Reshaping a minibinder for an LprI family protein

The target is a lysozyme inhibitor LprI family protein from Phyllobacteriaceae.

Target sequence: MIVALFDRPDERSKPMRAIAIAIPALFSVMPAFASNWYEGDYQRCADEDTTVDIVMCVGGLHEEWDARLNAAYRTAIEPLEGERRTQFRDVQRAWIAYRDANCGYYRSGEGTIAAIEGNVCMFALTRDRAEELEMLVGQ

Starting binder sequence: MSKEELREKMLKALEEMIEELKELEKIVSPEDQEAFAKLMEEIVPFYKFIKTNPSSVNDKKVEKLKKLKEKLEKLIEKNKQ

Modelled complex:
């Protein structure tokens, strides 16, 4: 097995070397965590001149997605009754508590970057939850 | 003055303060960066709260607006020198 792999140096050595030099630490930290939050709609805000403008712009994105989330939630909970309705409401309340606590952590950091991170957190998590509920209700 | 008129006046003042924050950000000294960040985090969410909650206006909110305006004016004055 091992000997056979080394008998074909051109294909296996190149792919393995390329994968090995991909700097796994950079790949595993930066793209995996940040890619979703700063993609898509955020790009409409990325070119603003000041931190105040960025924070205001992202706050607007959050408002747009909050409206979509509330609409999707209302559609999802409307046909539910009894224990299923209570359980779904409790899940949403737990998610809100998580989002607010998580984004509060980012916002409590130092400097103006913390304001950006806090607002981006609110926007991105609200967007992701809205899309999840929209898929649930067949939107 | 009606609550609706008071809210509109508060929103106009907050919008002017946000524009002042944008201008201050361009000139604020390194030593004042943290004070600027904290003031921005007080003013911007307050504006959003008043904007999205029409019935929220009361004397406490007016007093908060006045205090934030004073803080902003002091920070601007410090950084224009």
């Amino acid at each position: 097995m091992i000997v056979a792999l080394f008998d074909r140096p051109d294909e296996r050595s190149k792919p393995m070397r390329a994968i090995a030099i991909a700097i796994p630490a950079l790949f595993s930290v930066m793209p995996a965590f940040a890619s979703n939050w700063y993609e898509g709609d955020y790009q409409r805000c990325a070119d603003e001149d000041t931190t105040v403008d960025i924070v205001m712009c992202v706050g607007g994105l959050h408002e747009e997605w909050d409206a979509r989330l509330n609409a999707a939630y209302r559609t999802a909970i409307e046909p539910l009754e009894g224990e299923r309705r209570t359980q779904f409401r409790d899940v949403q309340r737990a998610w809100i508590a998580y989002r607010d606590a998580n984004c509060g952590y980012y916002r409590s950091g130092e400097g103006t970057i913390a304001a950006i991170e806090g607002n981006v957190c609110m926007f991105a998590l609200t967007r992701d939850r809205a899309e999840e509920l929209e898929m649930l209700v067949g939107q | 003055m009606s609550k609706e008129e008071l809210r509109e006046k508060m929103l106009k003042a907050l919008e002017e303060m946000i524009e002042e924050l944008k201008e201050l950000e361009k000139i604020v000294s390194p030593e004042d960066q943290e004070a600027f960040a904290k003031l921005m985090e007080e003013i911007v969410p307050f504006y959003k709260f008043i904007k999205t909650n029409p019935s929220s206006v009361n004397d406490k909110k007016v007093e908060k607006l006045k205090k934030l305006k004073e803080k902003l004016e002091k920070l601007i004055e410090k950084n224009k020198q």

All structures and changes in binding described here are computed predictions, not measurements.

In the binder's second helix, K48 rests against target E63. Is the replacement K48→F harmful or helpful?

Prediction: Very helpful, apparently, and this design becomes the incumbent, the best so far. F48 lies on target M56, G59 and G60, while binder K51 and T52 take up contact with E63, K51 through a salt bridge. Glycines have no side chain, so they probably leave a flat patch of helix that suits an aromatic ring.

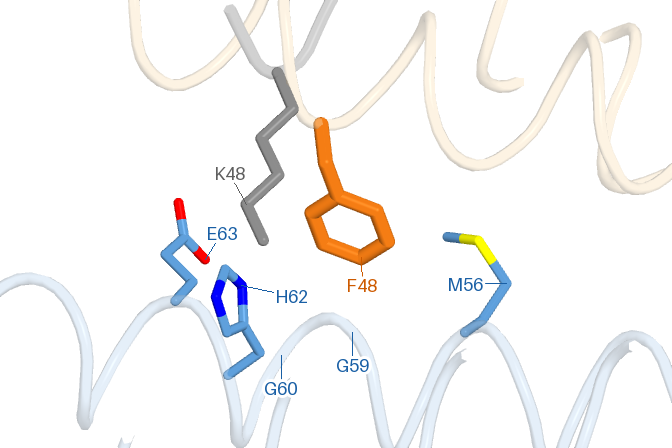
K48→F near target M56, G59, G60 and E63, with the old side chain gray, the new one orange and target residues blue. Only one of the repeated predictions is pictured each time, with dashes for its possible hydrogen bonds; the description keeps to bonds found in a majority of the models.

Binder F48 now covers target M56, G59 and G60. How does F48→Y change affinity?

Prediction: It probably lowers it, so F48 stays. Tyrosine keeps the packing and adds hydrogen bonds to the backbone of M56 and G60. The contacts do not explain the loss, though burying a hydroxyl can cost more than its bonds repay.

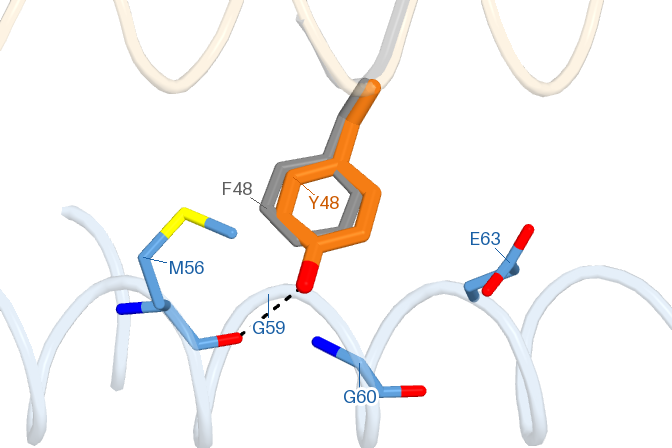
F48→Y beside target M56, G59, G60 and E63.

N53, in the loop after the binder's second helix, has no steady contact with the target. After N53→Y, does binding go down?

Prediction: No, it stays about level, and the incumbent stands. Y53 only grazes target D66, and binder T52 loses its contact with E63.

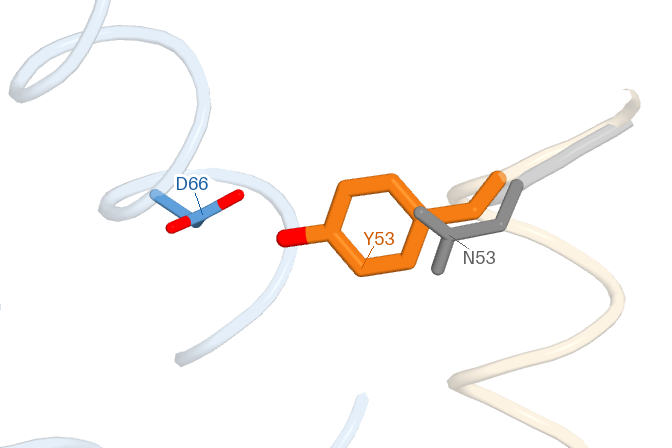
N53→Y beside target D66.

In the binder's first helix, L21 touches target V52, and E25 hydrogen-bonds to target T50, T51 and the backbone of T51 and V52. In its second, A37 meets target G111 and T112, and T52 meets target E63. Are L21→V, E25→D, A37→N and T52→Y together harmful or helpful?

Prediction: Very harmful, apparently. The variant cannot be placed reliably on the target, so its contacts are unknown and no single replacement can be blamed.

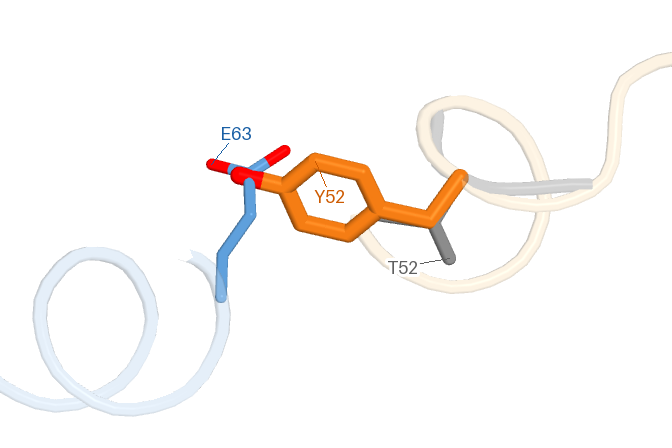
T52→Y near target E63, with the variant overlaid on the earlier design's pose.

E34, early in the binder's second helix, hydrogen-bonds to the backbone of G111 in a target loop. How does E34→Q change affinity?

Prediction: It probably leaves it unchanged, and E34 stays. Glutamine keeps the bond and also rests on target E110, suggesting that the charge is dispensable here.

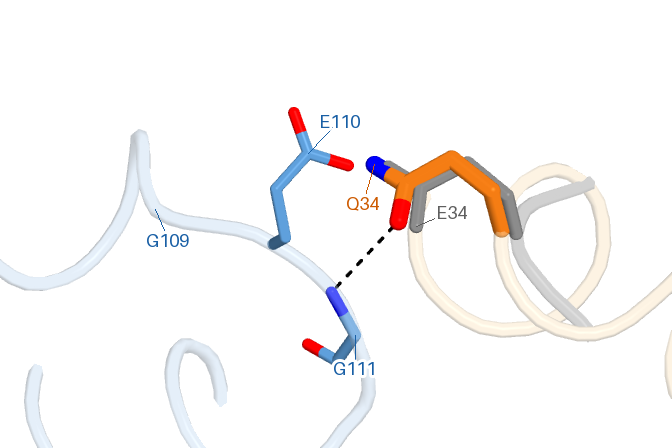
E34→Q beside target G109, E110 and G111.

Binder E25 holds target T50 to V52, F36 touches target V52 and T112, M40 lies on those and target T51, and Y47 meets target M56. After E25→D, F36→W, M40→F and Y47→V, does binding go down?

Prediction: Yes, sharply, and no trustworthy arrangement of the complex emerges. Bulkier rings may crowd the interface while shorter side chains fall out of reach, but this step cannot separate those effects.

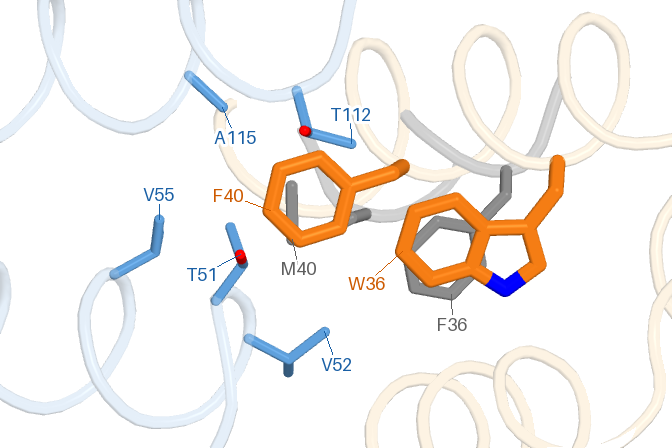
M40→F and F36→W near target T51, V52, V55, T112 and A115.

Binder L21 sits against target V52, and binder K51 forms a salt bridge with target E63. Is L21→I with K51→F harmful or helpful?

Prediction: Very harmful, apparently, and the binder's placement becomes uncertain. Phenylalanine cannot form the salt bridge, and isoleucine branches closer to the backbone than leucine; either could matter.

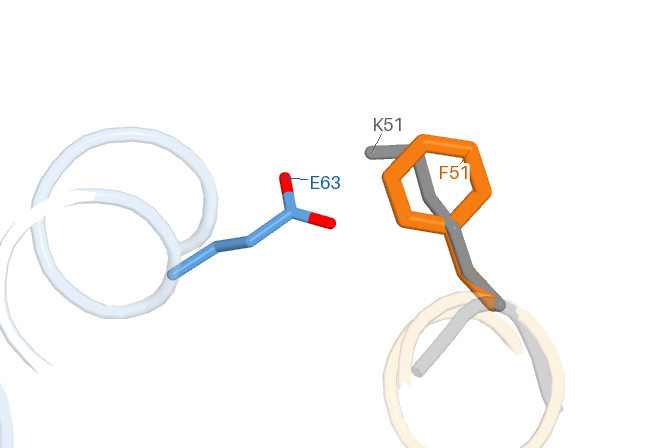
K51→F near target E63, with the variant superimposed on the earlier design's pose.

Midway along the binder's second helix, V44 nestles against target V55 and M56. How does V44→I change affinity?

Prediction: It probably leaves it about the same, so valine stays. Isoleucine also reaches target V52. This hydrophobic patch seems to accept the extra carbon without rewarding it.

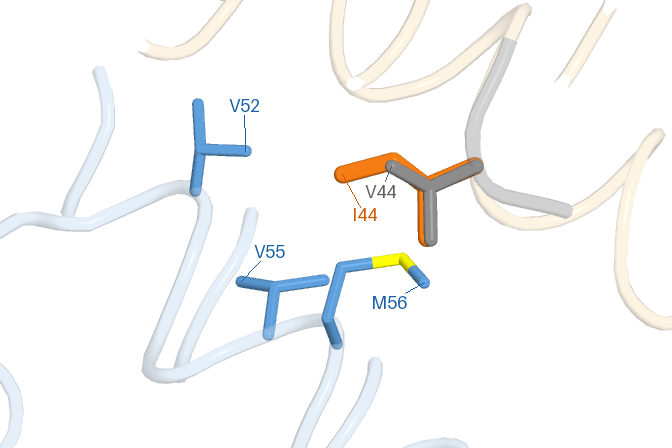
V44→I beside target V52, V55 and M56.

Binder E25 bonds to target T50 and T51 and to the backbone of T51 and V52, where a target helix begins. After E25→Q, does binding go down?

Prediction: Yes, by a lot. Q25 keeps most of the contacts, losing just the hydrogen bond to T50. The charge is a likelier explanation: the first turn of a helix exposes backbone NH groups and a partial positive charge, which favor a carboxylate over a neutral amide.

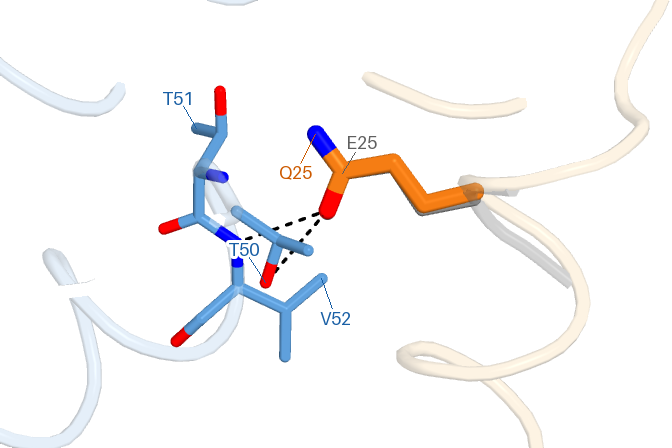
E25→Q beside target T50, T51 and V52.

Binder L21 touches target V52, Q33 has no steady partner, and E34 bonds to target G111. Binder E41 forms a salt bridge with target R107 and bonds to the backbone of A115. Are L21→P, Q33→V, E34→P and E41→D harmful or helpful?

Prediction: Very harmful, apparently, leaving no dependable model of the complex. Proline lacks the backbone NH that helical hydrogen bonding needs, so it may disturb both helices, although the other replacements could contribute.

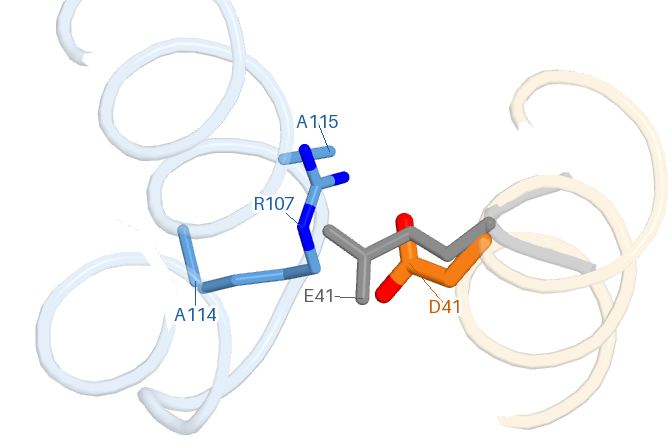
E41→D near target R107, A114 and A115, with the variant overlaid on the earlier design's pose.

The incumbent's E34 still bonds to the backbone of target G111. How does E34→N change affinity?

Prediction: It probably makes little difference, and the incumbent stands. Asparagine keeps that bond and adds another to target E110. Neither length nor charge seems critical at this position.

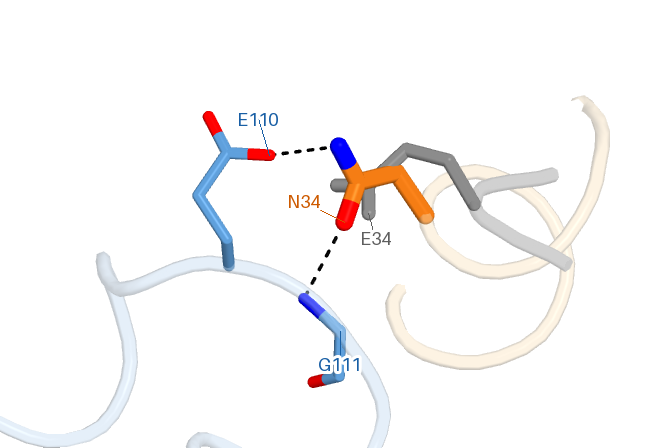
E34→N beside target E110 and G111.

Binder E25 caps the target helix, bonding around T50, T51 and V52. After E25→D alone, does binding go down?

Prediction: Yes, it goes down. Aspartate retains the charge and the backbone bonds but loses the other hydrogen bonds to T50 and T51. Together with the glutamine result, this suggests that the site needs both charge and reach.

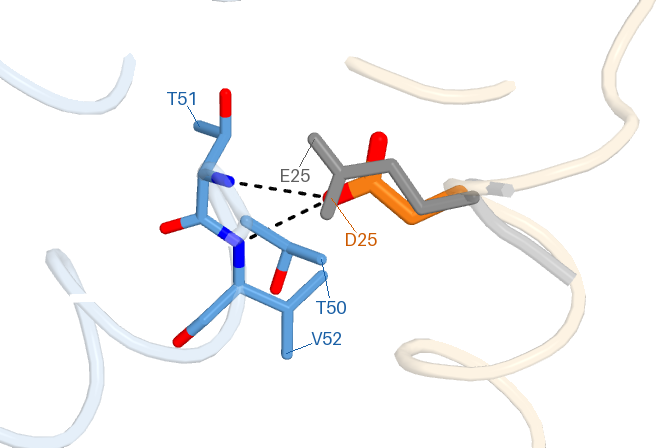
E25→D beside target T50, T51 and V52.

Binder F48 lies on target M56, G59 and G60, while binder Q33, F49 and K67 have no steady target contacts. Are Q33→K, F48→Q, F49→R and K67→E harmful or helpful?

Prediction: Very harmful, apparently. Q48 merely brushes the patch and its surroundings, and the other new residues find no partner. Losing the ring is a plausible cause, though the other replacements might affect the binder's own fold.

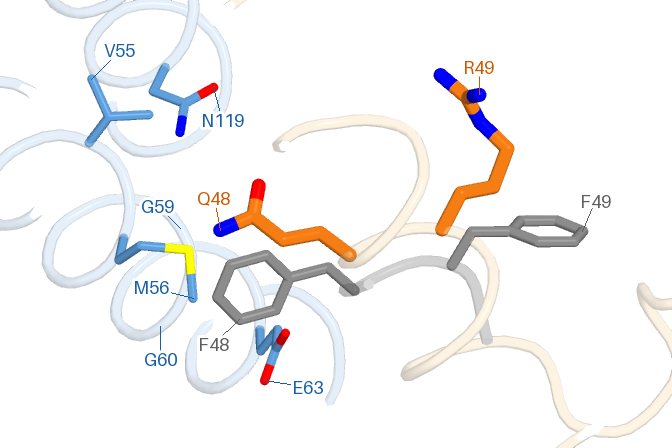
F48→Q and F49→R near target V55, M56, G59, G60, E63 and N119.

Along the binder's second helix, E34 bonds to target G111, and M40 lies on target T51, V52 and T112. E41 engages target R107 and A115, and F48 covers the glycine patch. How do E34→D, M40→I, E41→T and F48→Y change affinity?

Prediction: They probably raise it, and all pass into the new incumbent. D34 keeps its bond, I40 trades T112 for target V55, and T41 touches R107 without a salt bridge. Y48 bonds to the backbone of target M56 and G60 and also reaches E63, while a few contacts elsewhere lapse. Tyrosine alone was unfavorable, so either the other replacements outweigh it or they seat the helix in a way that suits it.

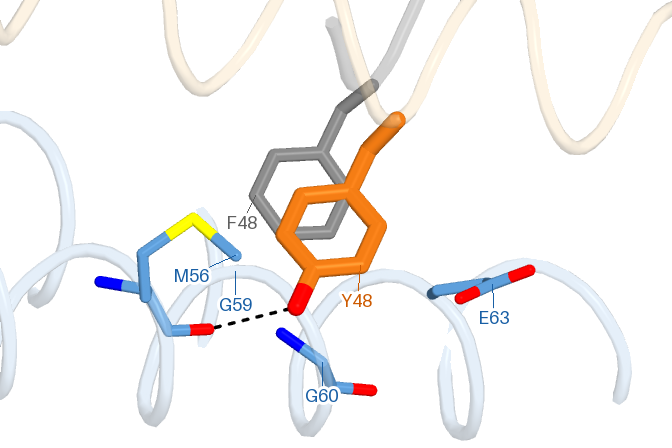
F48→Y beside target M56, G59, G60 and E63.

In this incumbent, binder E25 touches target T50 and bonds to T51 and the backbone of T51 and V52. After E25→D, does binding go down?

Prediction: Yes, steeply. D25 only skims those residues and loses its hydrogen bonds, presumably because it is too short.

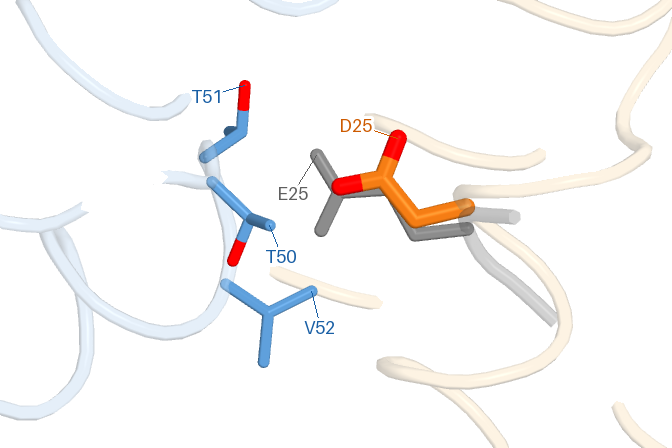
E25→D beside target T50, T51 and V52.

Binder E25 caps the target helix, and binder F36 leans on target T112. Is E25→D with F36→E harmful or helpful?

Prediction: Very harmful, apparently. D25 hardly reaches target T50 and T51, and E36 has no lasting contact. Since E25→D alone causes a large predicted loss, the share due to F36→E is unclear.

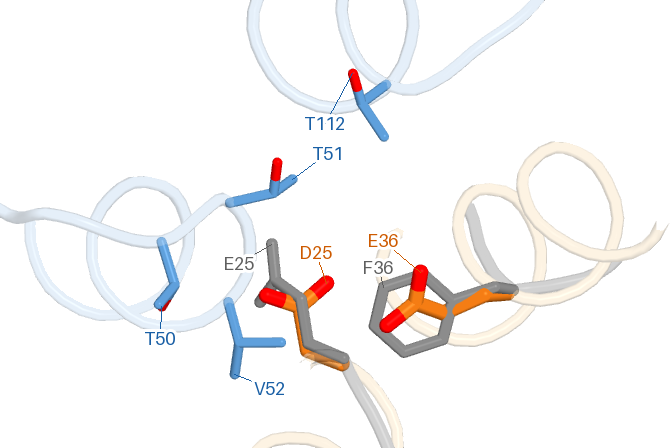
E25→D and F36→E near target T50, T51, V52 and T112.

Binder T41 touches target R107, and Y48 spans target M56, G59, G60 and E63. How do T41→E and Y48→N change affinity?

Prediction: They probably lower it greatly. E41 regains the salt bridge with R107, touches target A115 and bonds to N119, but N48 retains only E63. Uncovering the glycine patch likely costs more than those polar contacts return.

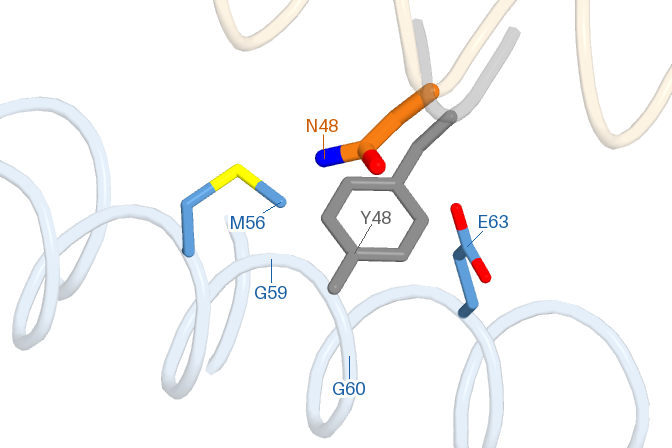
Y48→N beside target M56, G59, G60 and E63.

At the end of the binder's second helix, T52 rests on target E63, while neighboring N53 has no steady partner. After T52→S and N53→Y, does binding go down?

Prediction: No, it goes up instead, and both join the incumbent. S52 hydrogen-bonds to E63, Y53 bonds to target D66 and N70, and binder K51 regains its packing against E63. Hydroxyls suit this polar, acidic stretch. N53→Y was neutral in an earlier design, so serine or the intervening replacements may help position the ring.

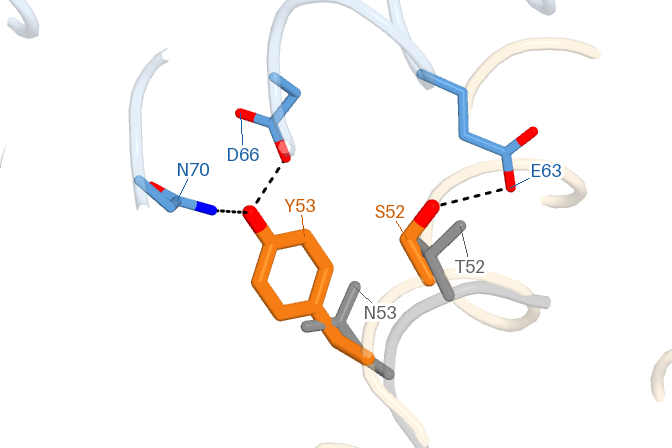
T52→S and N53→Y near target E63, D66 and N70.

Binder V44 sits on target V55 and M56, and binder Y47 also touches M56. Are V44→N and Y47→L harmful or helpful?

Prediction: Very harmful, apparently. N44 keeps its neighbors and bonds to target N119, but L47 scarcely meets M56, and binder Y48 loses its bond to target G60. A polar amide on a hydrophobic patch and thinner cover over M56 may both contribute.

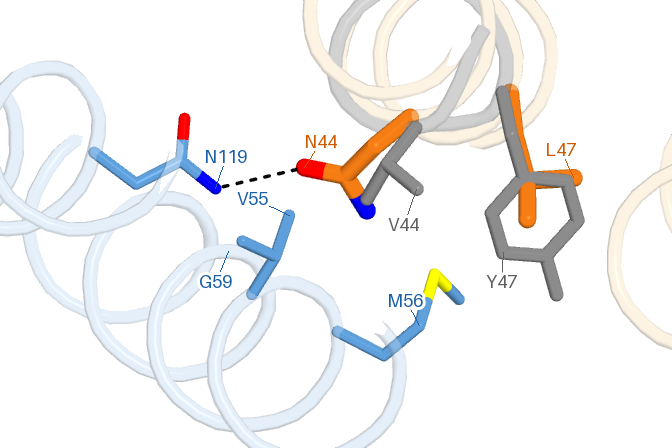
V44→N and Y47→L near target V55, M56, G59 and N119.

The best design overall carries E34→D, M40→I, E41→T, K48→Y, T52→S and N53→Y. It is predicted to bind far better than the start, with a confidently modelled interface.

Final binder sequence: MSKEELREKMLKALEEMIEELKELEKIVSPEDQDAFAKLITEIVPFYYFIKSYPSSVNDKKVEKLKKLKEKLEKLIEKNKQ

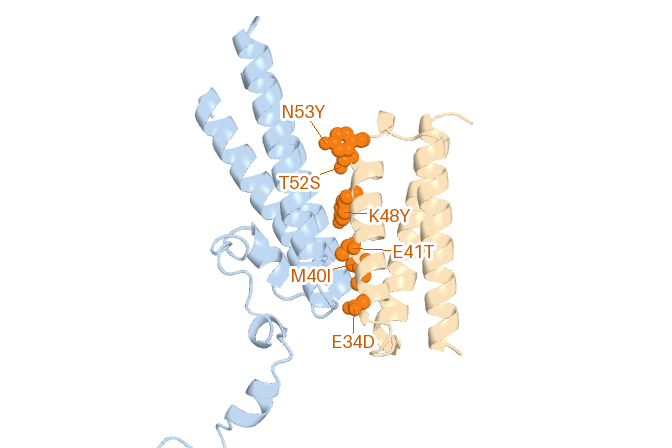
The final complex, with the target pale blue, the binder pale orange and side chains that differ from the start as orange spheres.

For this target, the predictions most clearly favor glutamate at binder position 25, capping the helix at target T51 and V52, and an aromatic ring at position 48, over target M56, G59 and G60. Phenylalanine does better when that position alone changes, while tyrosine appears in the best combination.

Between these anchors, the favored designs cover target V52, V55, M56 and T112 with hydrophobic binder residues: I18, L21, F36, I40, V44 and Y47. Beyond them, binder K51, S52 and Y53 supply a positive charge and hydroxyls for target E63, D66 and N70. Position 34 tolerates several polar side chains, and the salt bridge from position 41 appears dispensable.

The predictions argue against shortening or neutralizing binder E25 and, from combined replacements only, against polar amides at 44 or 48 and prolines within the helices. Extra hydrogen bonds alone do not ensure better predicted binding.